Nanobody recognition of a BMC domain-containing protein

The target is a BMC domain-containing protein from Pumilibacter.

Target sequence: MELEEKMRIVQELVPGKQITLAHIIANPDKTFYESAGLESASSGAIGIVNASPAEFALIAGDIGVKASGVKIAHIDYHDSGTLIMTGSVSEVQSALSAILEYCGGKSDFTVCDVTKT

Starting nanobody, numbered sequentially rather than by an antibody scheme: QVKLQQSGGGLVQPGGSLRLSCAASESLPGILELGWYRQAPGNQRELVATIILGVITNYADSVKGRFTISRDNAKNTVYLQMNNLEPGDTAVYYCNLKRLLGIETSERYWGQGTQVTVSS

All structures, and all effects of substitutions on binding, are computed rather than measured.

The first candidate changes Leu53 to Phe and Ile56 to Val in the binder's CDR2 loop. Leu53 rests on target Phe32 and Ile48, and Ile56 on target Leu21 and His23. The modelled interface improves, and this becomes the running best. Val56 keeps the same partners, while Phe53 additionally reaches target Ala36 and Ile84, the latter now also met by binder Leu32. The larger ring probably fills the nonpolar space between the target's helix and strands better, though either substitution could contribute.

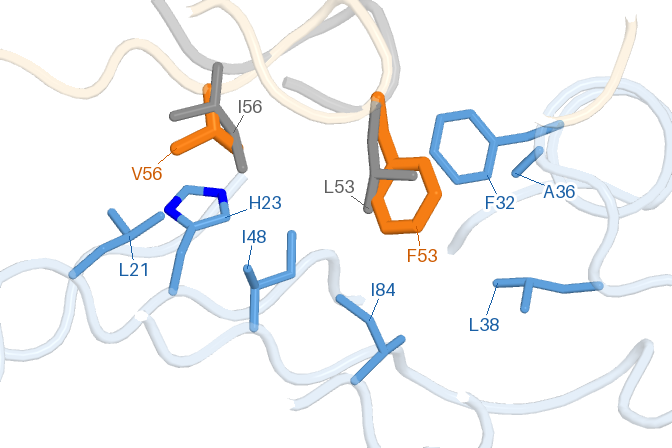
Leu53 to Phe and Ile56 to Val near target Leu21, His23, Phe32 and Ile48, with old side chains gray, new ones orange and target residues blue. These views use one predicted model apiece and draw its polar contacts as dashes; the text goes by what most predictions agree on, which may be fewer bonds.

The next candidate changes Ile31 to Trp in CDR1, where isoleucine grazes target Ser35, and Phe53 to Trp at the nonpolar patch just described. Predicted affinity decreases sharply. No reliable binding geometry emerges, so crowding by the bulky indoles is only a possibility.

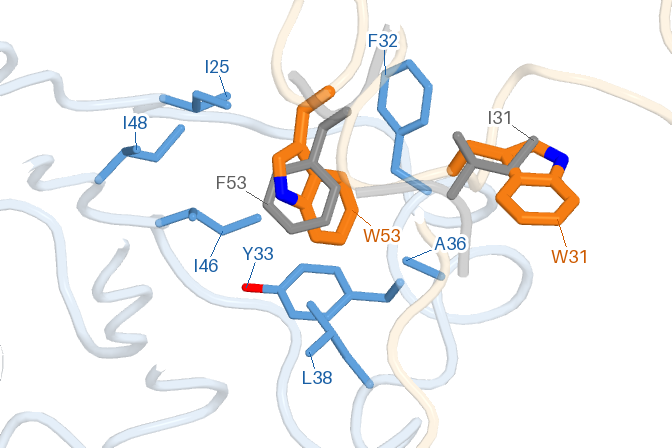
Phe53 to Trp and Ile31 to Trp near target Ile25, Phe32, Ala36 and Ile48.

Pro29 to Arg in CDR1 comes with Leu100 to Lys and Ile103 to Leu in CDR3. Pro29 brushes target Glu34 and Ser35, Leu100 leans on target His74, and the Ile103 backbone hydrogen-bonds to target His74 and Ile75. The candidate underperforms in silico. Arg29 gains a salt bridge to target Asp29, Lys100 bonds to the backbone of target Gly37, and Leu103 retains the backbone bonds. However, binder Gly30 loses its backbone bond to target Ser35, which may outweigh those additions.

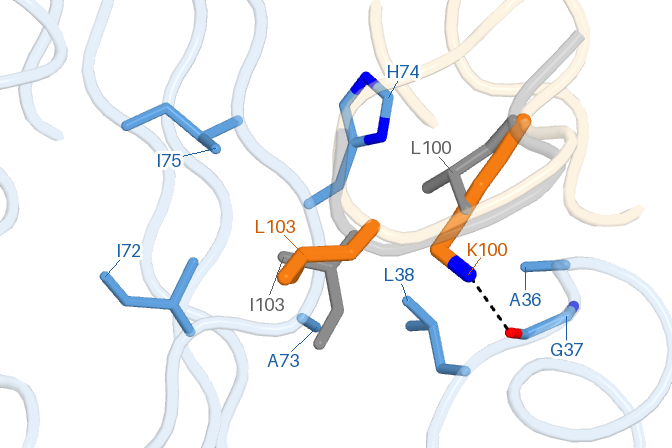
Ile103 to Leu and Leu100 to Lys near target Gly37, Leu38, His74 and Ile75.

Gly30 to Ala, Asn58 to Leu and Leu100 to Thr span all three binder loops. Gly30 bonds to target Ser35, Asn58 skims target Thr20, Leu21 and Asn50, and Leu100 touches target His74. Predicted affinity increases, and all three join the running best. Ala30 and Thr100 preserve those contacts, while Leu58 settles against target Thr20 and Asn50. Closer packing and a less flexible CDR1 are plausible reasons, but their shares cannot be separated.

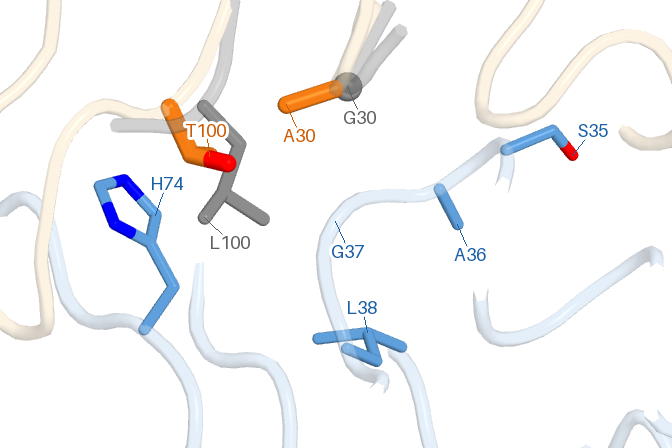
Gly30 to Ala and Leu100 to Thr near target Ser35, Leu38 and His74.

The reversal Ala30 to Gly is paired with Glu104 to Tyr in CDR3. Ala30 hydrogen-bonds to target Ser35, and Glu104 to target Tyr77. The pair is predicted to be harmful. The Ser35 bond survives, but Tyr104 trades the Tyr77 bond for packing against target Ile75, and binder Val55 loses its contact with target Ile25. The new packing may not repay these losses.

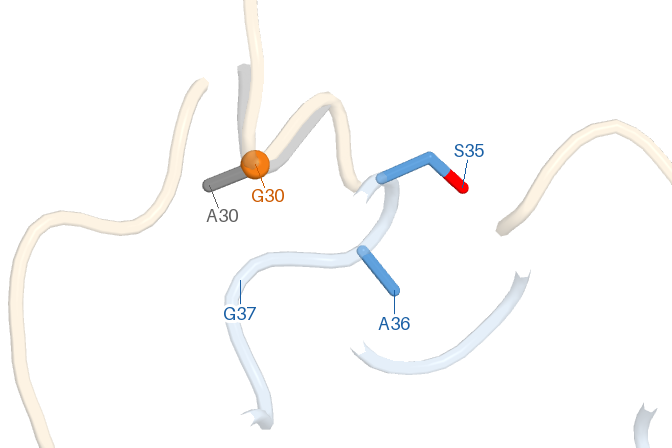
Ala30 to Gly beside target Ser35, Ala36 and Gly37.

Ile103 to Thr and Arg108 to Lys both alter CDR3, where Ile103 bonds to the target strand at His74 and Ile75, and Arg108 forms a salt bridge with target Asp79. The modelled interface deteriorates greatly. Lys108 keeps the bridge, but the binder shifts and Thr103 lacks the strand bonds. Binder Glu33 also approaches target Asp76, probably adding charge repulsion.

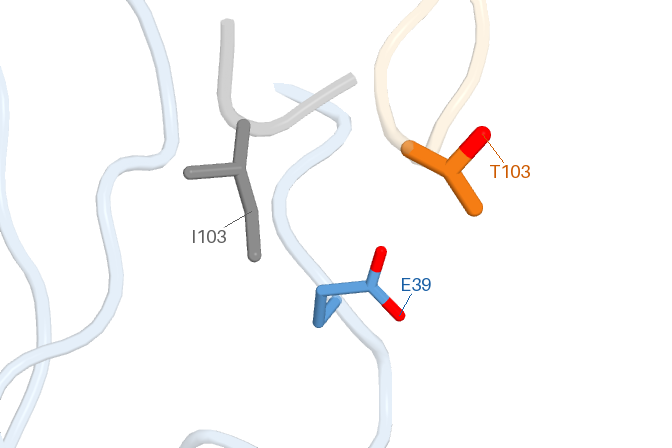
Ile103 to Thr near target Glu39, with the old binder laid onto the new pose.

Leu58 to Asn is then tested with Ile103 to Thr. The leucine lies against target Thr20 and Asn50, and the isoleucine along target His74 and Ile75. This candidate falls far below the running best in silico. Both substitutions remove nonpolar surface, but the binder's placement is too uncertain to show a cause.

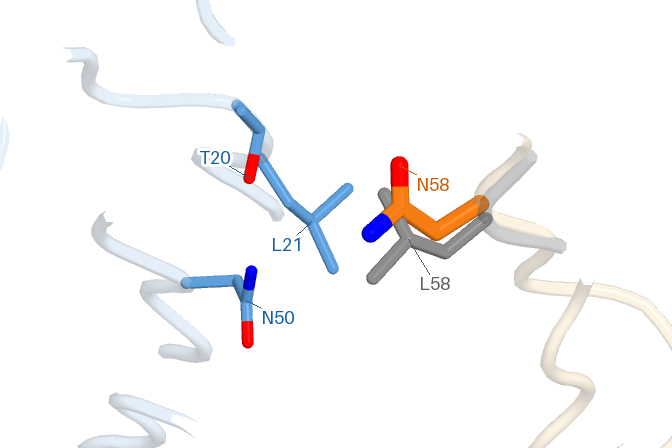
Leu58 to Asn near target Thr20, Leu21 and Asn50, with the variant laid onto the earlier pose.

Glu104 to Tyr and Arg108 to Lys replace the binder's partners for target Tyr77 and Asp79. Predicted affinity decreases steeply. Tyr104 meets target Ile72 and Ile75, and Lys108 bridges to both Asp76 and Asp79. Yet the binder moves, parting its Val55, Leu58 and Lys98 from target Ile25, Thr20 and Ser80, respectively. An extra salt bridge apparently cannot offset a poorer overall fit.

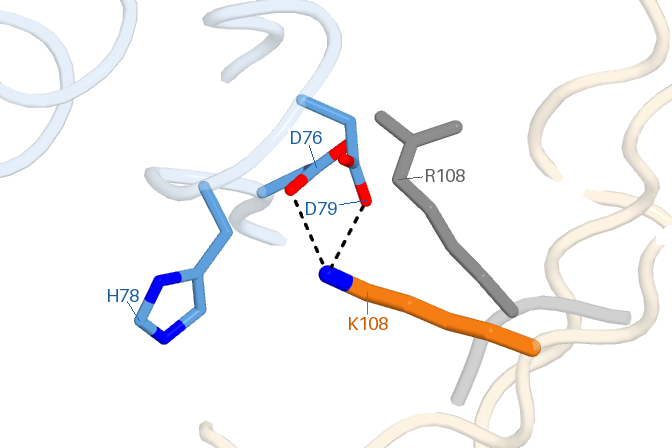
Arg108 to Lys near target Asp76 and Asp79, with the old binder laid onto the new pose.

Another candidate combines Leu58 to Asn with Arg108 to Lys, at the contacts with target Thr20, Asn50 and Asp79. It is predicted to be very harmful. In a displaced binder, Asn58 bonds to the backbone of target Ser80, while Lys108 merely brushes target His78. Lysine keeps the charge but may lack the reach and bonding geometry by which arginine steadies the orientation.

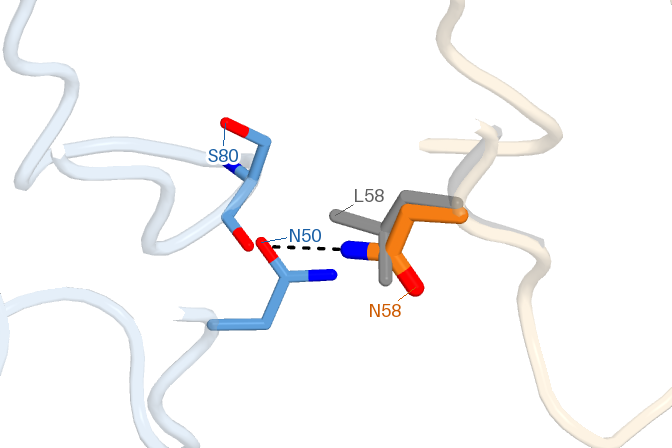
Leu58 to Asn near target Asn50 and Ser80, with the old binder laid onto the new pose.

Pro29 to Gly, Val56 to Met and Ile103 to Ala come next. Pro29 grazes target Ser35, Val56 sits on target Leu21 and His23, and Ile103 bonds to target His74 and Ile75. The candidate underperforms badly in silico. With no dependable structure, looser loops and an oversized methionine remain conjectures.

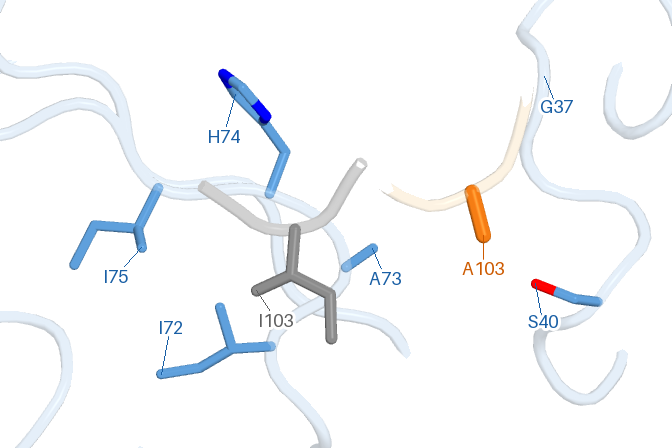
Ile103 to Ala near target Ile72, His74 and Ile75, with the variant laid onto the earlier pose.

Leu58 to Asn, Ile103 to Thr and Arg108 to Lys now appear together, replacing residues that engage target Thr20 and Asn50, His74 and Ile75, and Asp79. A large decrease in predicted affinity follows. The binder repositions, Asn58 bonds to target Ser80, Thr103 loses the strand bonds, and Lys108 finds no stable partner. Several anchors seem to give way at once.

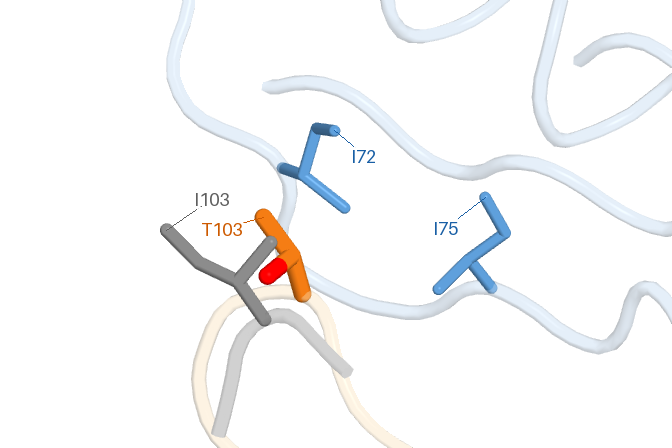
Ile103 to Thr near target Ile72 and Ile75, with the old binder laid onto the new pose.

Phe53 to Ile accompanies Arg108 to Gln. In the running best, Phe53 contacts target Ile25, Phe32, Ala36, Ile48 and Ile84, while Arg108 pairs with target Asp79. The modelled interface deteriorates. The binder shifts, Ile53 misses target Ile25 and Ile84, and neutral Gln108 makes no lasting contact. Reduced filling and the lost charge pair could both matter.

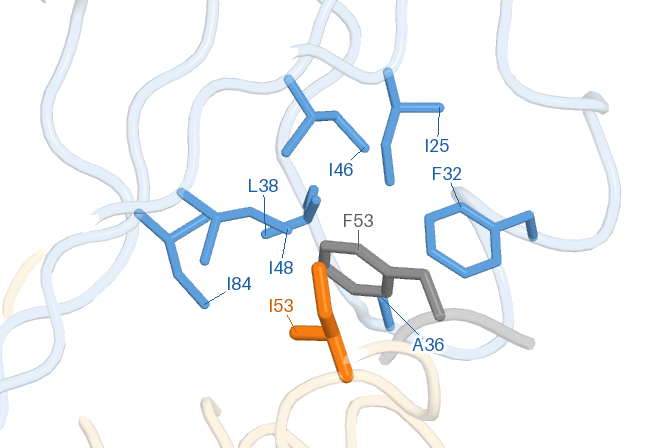
Phe53 to Ile among target Ile25, Phe32, Ala36, Ile48 and Ile84.

Ile52 to Leu in CDR2 is combined with Lys98 to Ser and Arg108 to Leu in CDR3. Ile52 touches target Ile48, Lys98 bridges to target Asp76 and bonds to Ser80, and Arg108 bridges to target Asp79. Predicted affinity decreases greatly. No trustworthy arrangement is found, but removing both positive partners of the acidic patch is a likely cause.

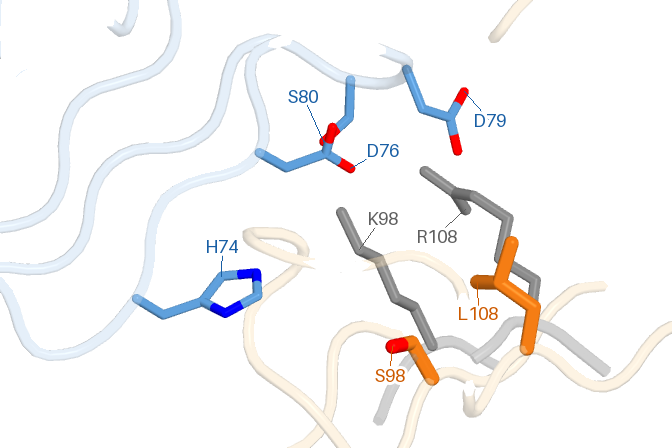
Lys98 to Ser and Arg108 to Leu near target Asp76, Asp79 and Ser80, with the variant laid onto the earlier pose.

Thr100 to Gln and Gly102 to Arg change two CDR3 neighbours of target His74, which meets the threonine through packing and the glycine through a backbone hydrogen bond. The pair is predicted to be severely harmful. The new contacts cannot be placed reliably. Longer side chains may not fit, or the loop may need glycine's backbone freedom.

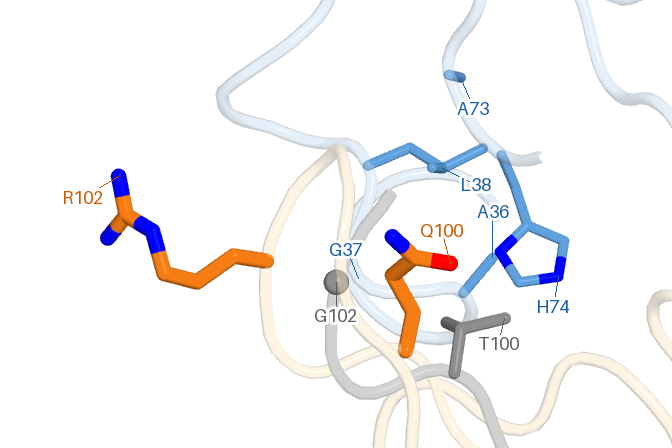
Thr100 to Gln and Gly102 to Arg near target Leu38, Ala73 and His74.

Ala30 to Gly, Leu58 to Asn and Ile103 to Thr alter the binder where it meets target Ser35, Thr20 and Asn50, and His74 and Ile75. In silico, the candidate underperforms by a wide margin. The backbone bonds persist, but Asn58 only skims its partners, and binder Leu32 and Val55 leave target Ile84 and Ile25. Weaker packing may contribute, although the contacts do not fully explain so large a drop.

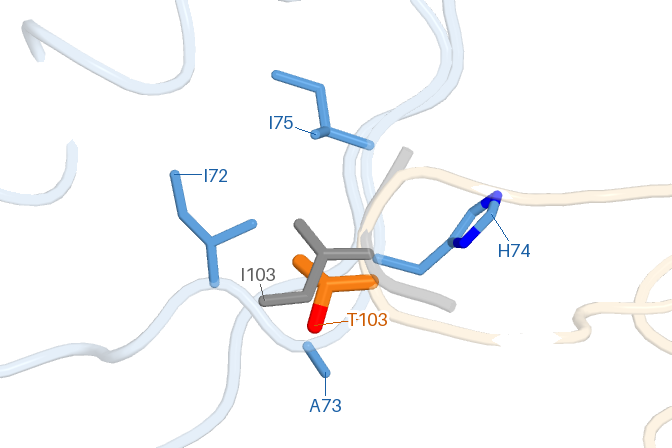
Ile103 to Thr beside target Ile72, Ala73, His74 and Ile75.

Ala30 to Gln, Lys98 to Asp and Glu104 to Ser replace the binder's partners for target Ser35, Asp76 and Ser80, and Tyr77, respectively. Predicted affinity decreases markedly. The geometry is unresolved, but an aspartate facing target Asp76 would plausibly turn attraction into repulsion.

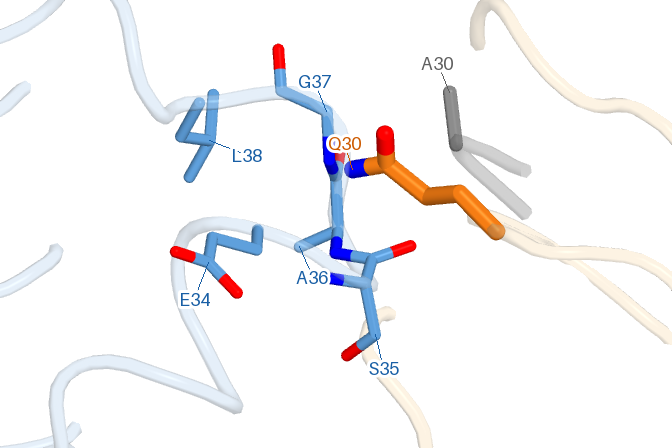
Ala30 to Gln near target Glu34, Ser35 and Ala36, with the variant laid onto the earlier pose.

The overall best is the fourth candidate, which carries Gly30 to Ala, Leu53 to Phe, Ile56 to Val, Asn58 to Leu and Leu100 to Thr. It far outperforms the starting nanobody in silico, and its interface is modelled with confidence.

Final sequence: QVKLQQSGGGLVQPGGSLRLSCAASESLPAILELGWYRQAPGNQRELVATIIFGVVTLYADSVKGRFTISRDNAKNTVYLQMNNLEPGDTAVYYCNLKRTLGIETSERYWGQGTQVTVSS

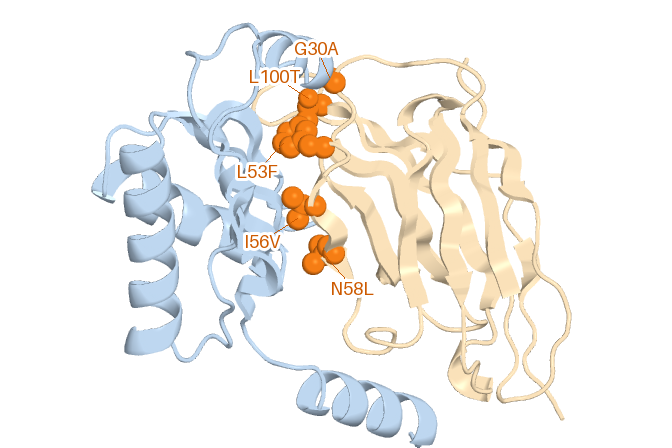
The whole final complex, with the target pale blue, the binder pale orange and side chains that differ from the start as orange spheres.

The predictions favor a binder with a closely fitted, nonpolar CDR2. Its Phe53 covers the patch around target Phe32, Ile48 and Ile84, flanked by binder Ile52, Val55 and Val56, with Leu58 against target Thr20 and Asn50. In CDR1, a small residue at position 30 suits the backbone bond to target Ser35.

In CDR3, they favor compact Thr100 and Gly102 beside target His74, nonpolar Ile103 along the same strand, and Glu104 bonding to target Tyr77. Positive Lys98 and Arg108 complement target Asp76 and Asp79.

The predictions argue against tryptophans at binder positions 31 and 53, a return to Asn58, threonine or alanine at 103, tyrosine at 104, long side chains at 100 and 102, loss of the charge at 98, and replacing Arg108 even with lysine. Because substitutions always come in groups, each preference is an inference, but together they favor preserving the overall fit above adding isolated contacts.